User: The target is a bacterial HTH arsR-type domain-containing protein.

Target sequence: MAIDRALDSVLSTNSKISIVRLFVARRHDFIASGRGIARLTGITPPAAHTSLKALYNEDILKRDIVGKQHIYRLNTKSRVVKTILVPAFSNEQSVMKDIGAFIKKKLRDKKISADIVSVVLYGSAQTGRGIKKGDVGIAVIVKDAKRVKRIKSVFAEDIAEAFYEYFNAHLDVYLKTKKRFKEMVKNNAPPVSTLMKSYSVIYGKDPRDLER

Starting minibinder: SEEEIERLKKLAREYIKELKKAIKEMEEVLKKGEPVPYNEVLAYFAASEQVYEAFLDKIYSEDEELKRLAQEALALAYKLDVLLTDIRVRRDD

Folding the sequences together gives this model.
């Protein structure tokens, strides 16, 4: 492994990436056999064996041999692991939190927070499958009809473009007034009916509390 | 040889008993959520590996009882391996 180009070897295959993601997510309290790692990652046993051997030879993983079984653990003392891999994969895992913070910051910077009753993220909370590219949906509930045109414009002309630039994913904005949103909830009208089954509040009131 | 077959049957029965005890212990550990010392976790992996080494190819045995015992031992070894991947491990550093 070239010490100034470590990622070329460590992250050279999807199998290596998946294995490193597993170990970073489980941290230093986790050990597993090659069979266990193949099962947890969905990688074939031969591909897992090849990738684990490579990661061991690169000192990213440590290994103990028990009979013919190889038992692996993350080398948390490695500079590459500590300063690059752990931060990188931890930041990958925090993407939903980062989306929320980004949207809230834009609401403040554009001075539209006071005009907005609620912003919710949906789709992400419905799935243990992650976010599909271009498939980040938010619902924006504004106080009244007077505010719709300005808020729509800010989202379409600024926030959506900045979001795409930063996250490389399309922001889909569903905007309704408080009154209209409440009517759609009452009538069980799509797409609100689906949204109400699974969402996360980014800003403001929980949509279930709008009746007050 | 027939002597070897009977030796393997006896060994399989012993491993089955030990694996059932180990599984029960690990299920209790998972319930409590307490970390297990690293060397103890390795010992449990060693117990499952002994079964794979001795019995993996015995699922093709012409002796029906040895075949059944091998299948049971291997199923238990697999169950233990699954439990061990969920155990919190106390590493020496």

Model: All structures and binding effects here come from prediction rather than measurement.

User: Binder Y38 packs against target I31, D64 and R73, hydrogen-bonding to the last two. What's the binding verdict on Y38D?

Model: Unfavorable: predicted binding is weaker, with no reliable pose. Aspartate probably covers I31 poorly and repels target D64. The starting design remains the template, the best so far.

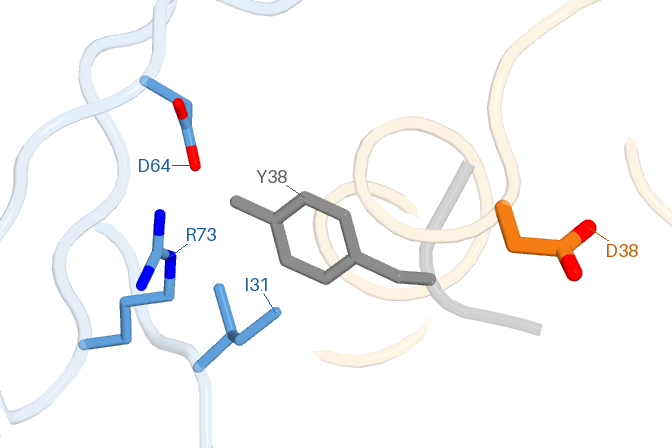
Y38D beside target I31, D64 and R73, with the old side chain gray, the new one orange and target residues blue. Only one of the repeated predictions is pictured each time, with dashes for its possible hydrogen bonds; the text counts only contacts that most of the models share.

User: Binder E49 salt-bridges target R35, lies against G67, K68 and Q69, and hydrogen-bonds to K68's backbone. How would E49D change engagement?

Model: It strengthens predicted engagement and joins the template. D49 gives up the salt bridge and K68 packing but keeps the backbone bond, while binder S48 gains a hydrogen bond to target Q69. The shorter acid may fit this loop better.

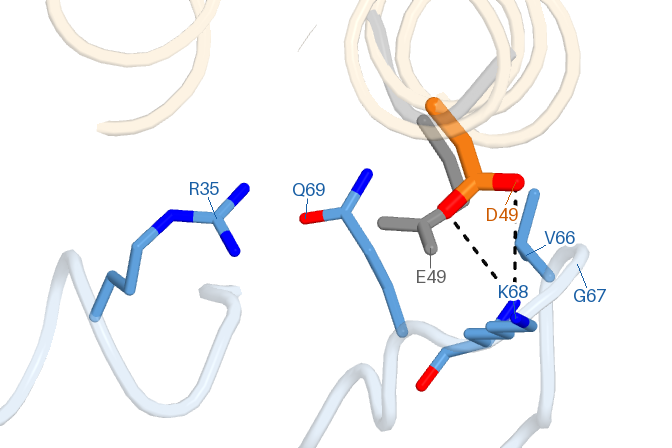
E49D with target R35 and V66 through Q69.

User: Binder T85 hydrogen-bonds with target R26 and R39. Binder R91 touches target H28 and R73 and bonds to L74's backbone. Would T85E/R91F bind better or worse than the template?

Model: Far worse, by prediction, and no dependable pose emerges. Losing hydrogen bonds at both sites could matter, but neither edit can be singled out.

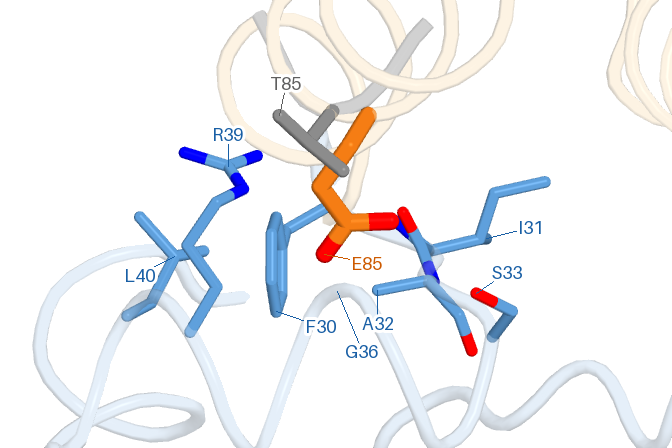
T85E overlaid on the template's pose, with target F30, I31, A32 and R39.

User: Binder E53 rests on target K68, I87 grazes target D29, and R91 lies near target R73. Can E53R/I87P/R91D out-bind the template?

Model: No, it is predicted to fall far short, without a credible complex. Arginine may repel K68, and proline may distort the binder's loop.

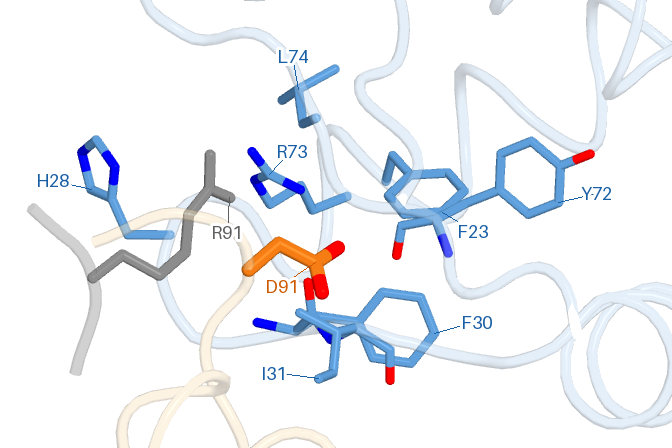
R91D overlaid on the template's pose, with target H28, R73 and L74.

User: Binder D81 salt-bridges target R35, and R91 contacts target H28, R73 and L74. What's the verdict on D81M/R91H?

Model: Unfavorable: modelled binding weakens. M81 merely packs against R35, while H91 touches H28 and bonds to its backbone. Binder V89 loses its backbone pairing with target D29. A new salt bridge from binder E53 to target K68 apparently cannot offset the losses.

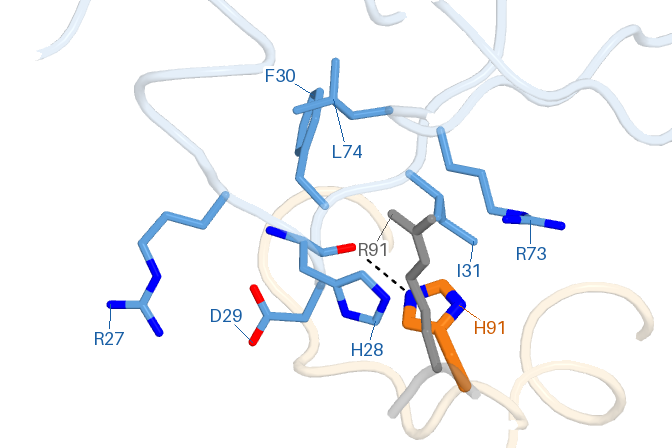
R91H with target H28, D29, R73 and L74.

User: Binder A46 skims target V66, and D81 pairs with target R35. How would A46S/D81S change engagement?

Model: It weakens predicted engagement. S46 still only skims V66, and S81 makes no lasting contact. The lost salt bridge is a plausible cause, though serine at 46 could also destabilize the helix.

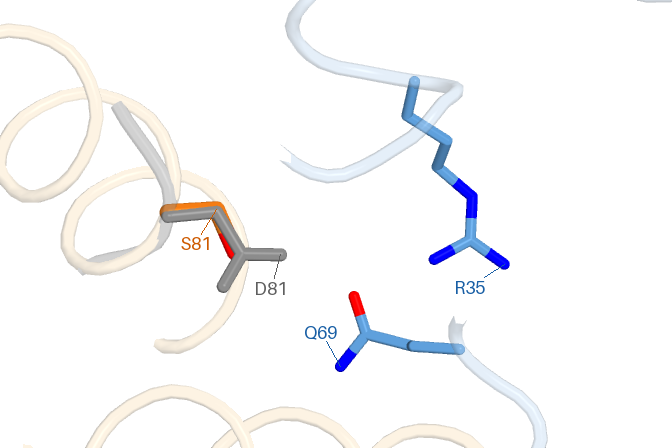
D81S with target R35 and Q69.

User: Binder A46 and D86 lightly touch target V66 and R26, respectively, and E53 rests on target K68. Would A46P/E53Q/D86E bind better or worse?

Model: Much worse, according to the prediction, which finds no convincing pose. Proline inside the binder's second helix is a natural suspect, but its effect isn't isolated.

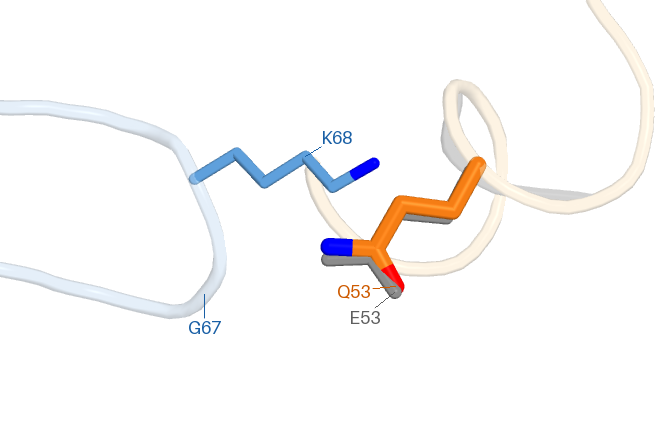
E53Q overlaid on the template's pose, with target G67 and K68.

User: Binder V82 packs against target R39, D86 brushes target R26, and R91 contacts target H28, R73 and L74. Can V82I/D86N/R91F out-bind the template?

Model: Yes, it is predicted to, and all three edits carry forward. I82 stays on R39, N86 brushes R26 and R27, and F91 lies against target D29, I31 and R73. Binder F45 gains target S33, and T85 gains F30 and A32 while losing its R26 bond. Binder Y38 lets go of R73. Replacing a positive charge beside R73 with a ring may help, although R91F also appears in the poorly ranked T85E/R91F, so the credit is shared.

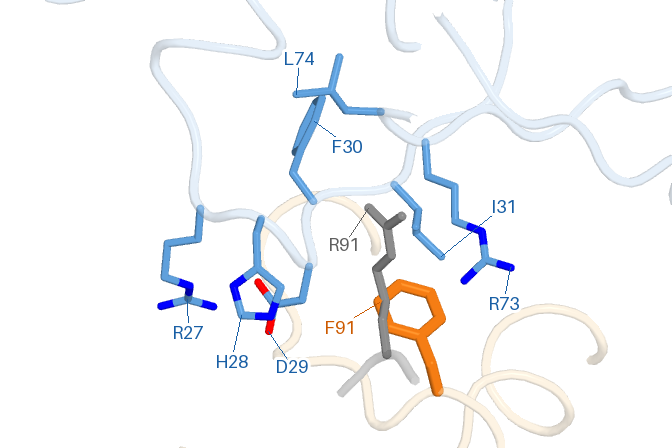
R91F with target H28, D29, I31 and R73.

User: Binder L42 sits on target V66 and I71, and D81 now only grazes target S33 and Q69. Binder R88 touches target R27 and salt-bridges D29. What's the verdict on L42M/D81S/R88Y?

Model: Very unfavorable: predicted binding is much weaker, with no trustworthy pose. Tyrosine cannot keep the salt bridge, and methionine may fit the hydrophobic patch less well.

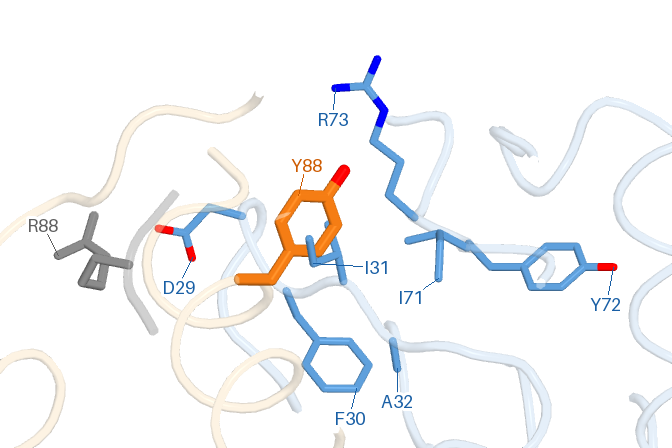
R88Y overlaid on the template's pose, with target D29, F30 and I31.

User: Binder N86 has only faint contact with target R26 and R27. How would N86Y change engagement?

Model: It greatly weakens modelled engagement. Y86 packs against R26, and binder E53 gains a salt bridge to target K68, but binder F45, S48 and Y52 all lose interactions with target Q69. The bulky ring may shift the binder, costing contacts far from the edit.

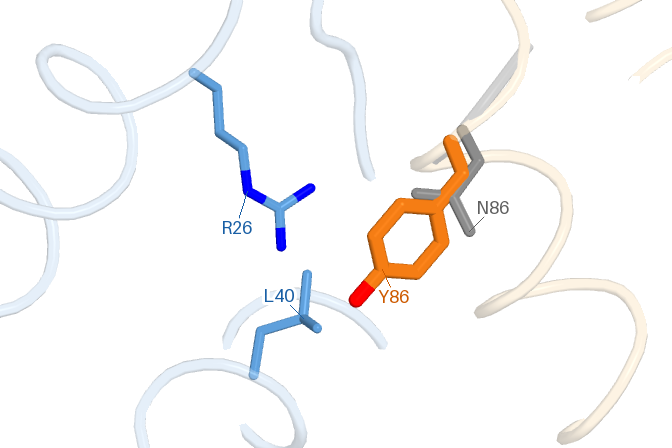
N86Y with target R26 and L40.

User: Binder R88 salt-bridges target D29 near R27, and F91 lies against target D29, I31 and R73. Would R88K/F91K bind better or worse?

Model: The prediction is far worse. K88 stays beside the like-charged R27 but loses D29, and K91 finds no stable partner. Keeping the charge at 88 doesn't preserve the salt bridge, and losing the ring's packing probably costs something too.

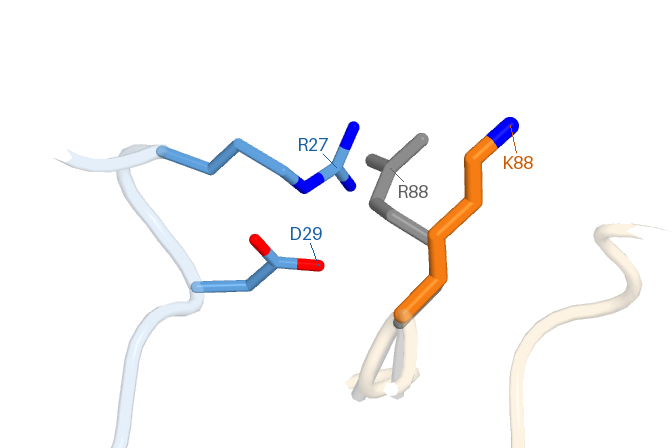
R88K with target R27 and D29.

User: Binder Y38 touches target I31 and hydrogen-bonds to D64, while T85 rests on target F30 and A32. Can Y38L/T85E out-bind the template?

Model: Yes, by prediction, and it becomes the template. L38 only grazes I31, D64 and R73. E85 keeps the F30 and A32 packing and adds a salt bridge to target R39. Binder E53 and I87 gain backbone-mediated hydrogen bonds with target K68 and R27, respectively, while binder V41 and F45 leave I31, and F45 leaves S33.

The salt bridge may help, but neither edit is tested alone. T85E and R91F, so poor as a pair earlier, now coexist, suggesting that their effect depends on the surrounding residues.

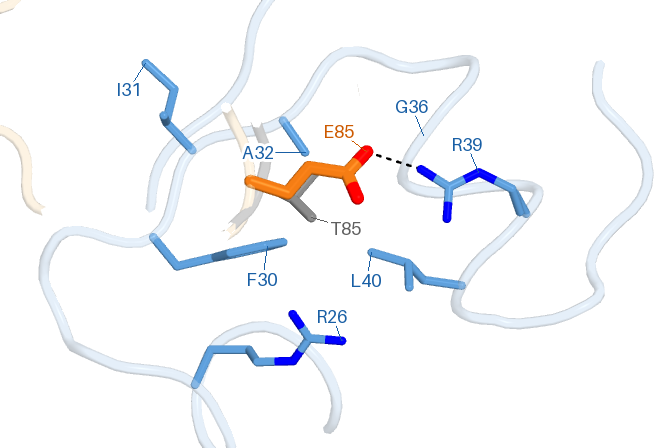
T85E with target F30, A32 and R39.

User: Binder Y52 packs against target R35 and Q69. What's the verdict on Y52K?

Model: Strongly unfavorable: computed binding is far weaker. K52 hydrogen-bonds to Q69 but leaves R35. Binder Y78 picks up target R35 and V89 picks up I31, but binder F45, E53 and E85 lose interactions with target A32, K68 and F30, respectively. An aromatic face likely suits R35 better than another positive charge does.

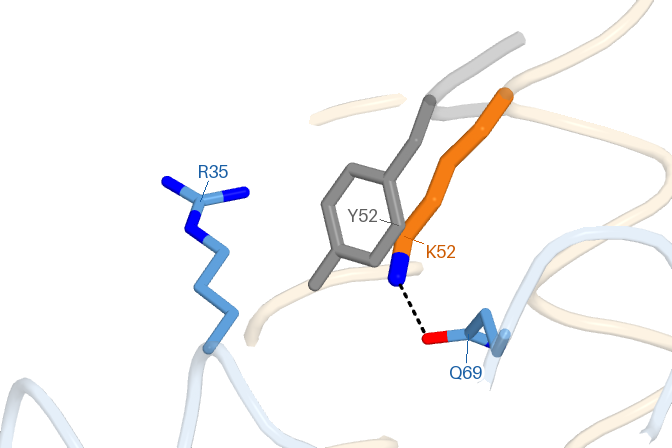
Y52K with target R35 and Q69.

User: Binder L38 grazes target I31, D64 and R73, and Y52 lies on target R35 and Q69. How would L38N/Y52Q change engagement?

Model: It sharply weakens predicted engagement, leaving no reliable pose. Losing the ring at 52 again may be responsible, though asparagine at 38 could contribute.

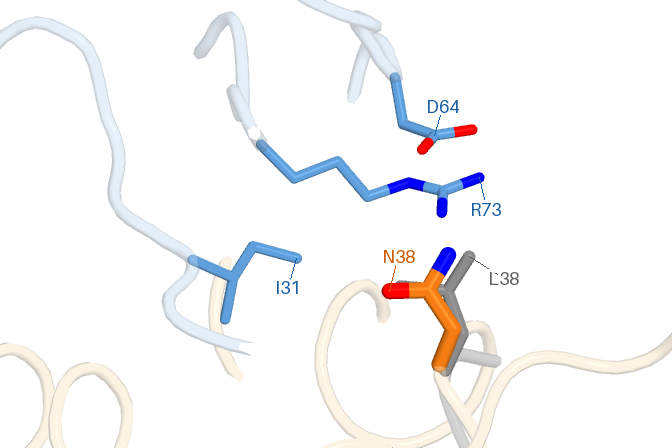
L38N overlaid on the template's pose, with target I31, D64 and R73.

User: Binder L38 sits loosely by target I31, D64 and R73, and N86 by target R26 and R27. Would L38E/N86W bind better or worse?

Model: Far worse in the prediction, with no settled pose. The edits echo Y38D and N86Y, so an acid near D64, a bulky ring near R26, or both may be the cause.

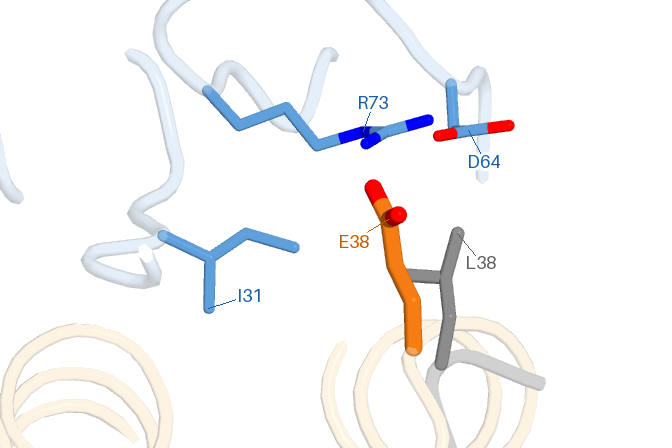
L38E overlaid on the template's pose, with target I31, D64 and R73.

User: Binder F45 packs against target A32 and I71, and D93 salt-bridges target K62 and R73. Can F45W/D93F out-bind the template?

Model: No, it is expected to fall far short, and no credible complex forms. Tryptophan may be too large for the site, and phenylalanine cannot make those salt bridges.

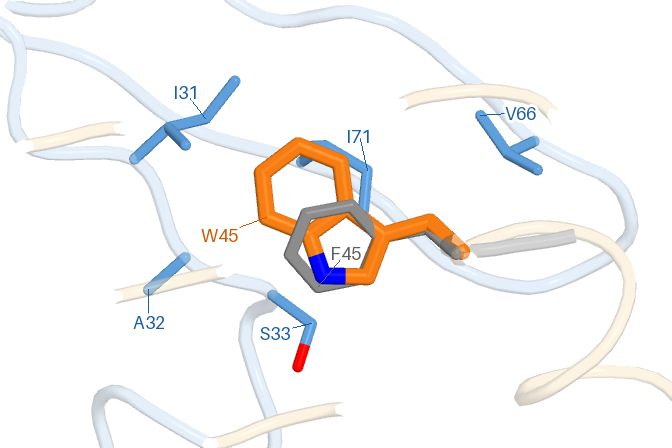
F45W overlaid on the template's pose, with target I31, A32, V66 and I71.

User: Which design is best overall, and what does this target want?

Model: The best carries Y38L/E49D/V82I/T85E/D86N/R91F. It is predicted to bind far better than the start, with a confidently modelled interface.

Final sequence: SEEEIERLKKLAREYIKELKKAIKEMEEVLKKGEPVPLNEVLAYFAASDQVYEAFLDKIYSEDEELKRLAQEALALAYKLDILLENIRVRFDD

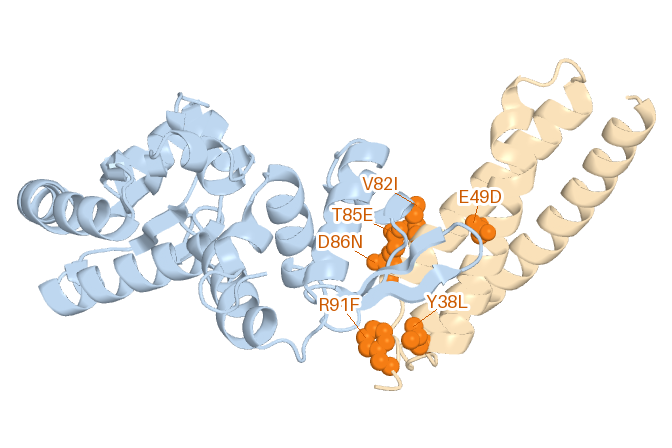
The final complex, with the target pale blue, the binder pale orange and side chains that differ from the start as orange spheres.

Along the binder's second helix, the predictions favor hydrophobic L42 and F45 over target V66, I71 and A32, and aromatic Y52 against target R35 and Q69. They favor a short acid at 49, which joins E53 in bonding to target K68's backbone.

On the third helix, they favor I82 and acidic E85 at target R39. In the binder's tail, I87 and V89 make backbone-mediated bonds with target R27 and D29, R88 salt-bridges D29, F91 packs against D29 and R73, and acidic D93 pairs with target K62 and R73.

The predictions disfavor aspartate at 38, a bulky ring at 86 and lysine at 52, each tested alone. Mutants that introduce proline, replace R88 or enlarge F45 also fare poorly. Those lessons are less certain, as is the individual value of each retained edit except E49D, because the edits come in combination.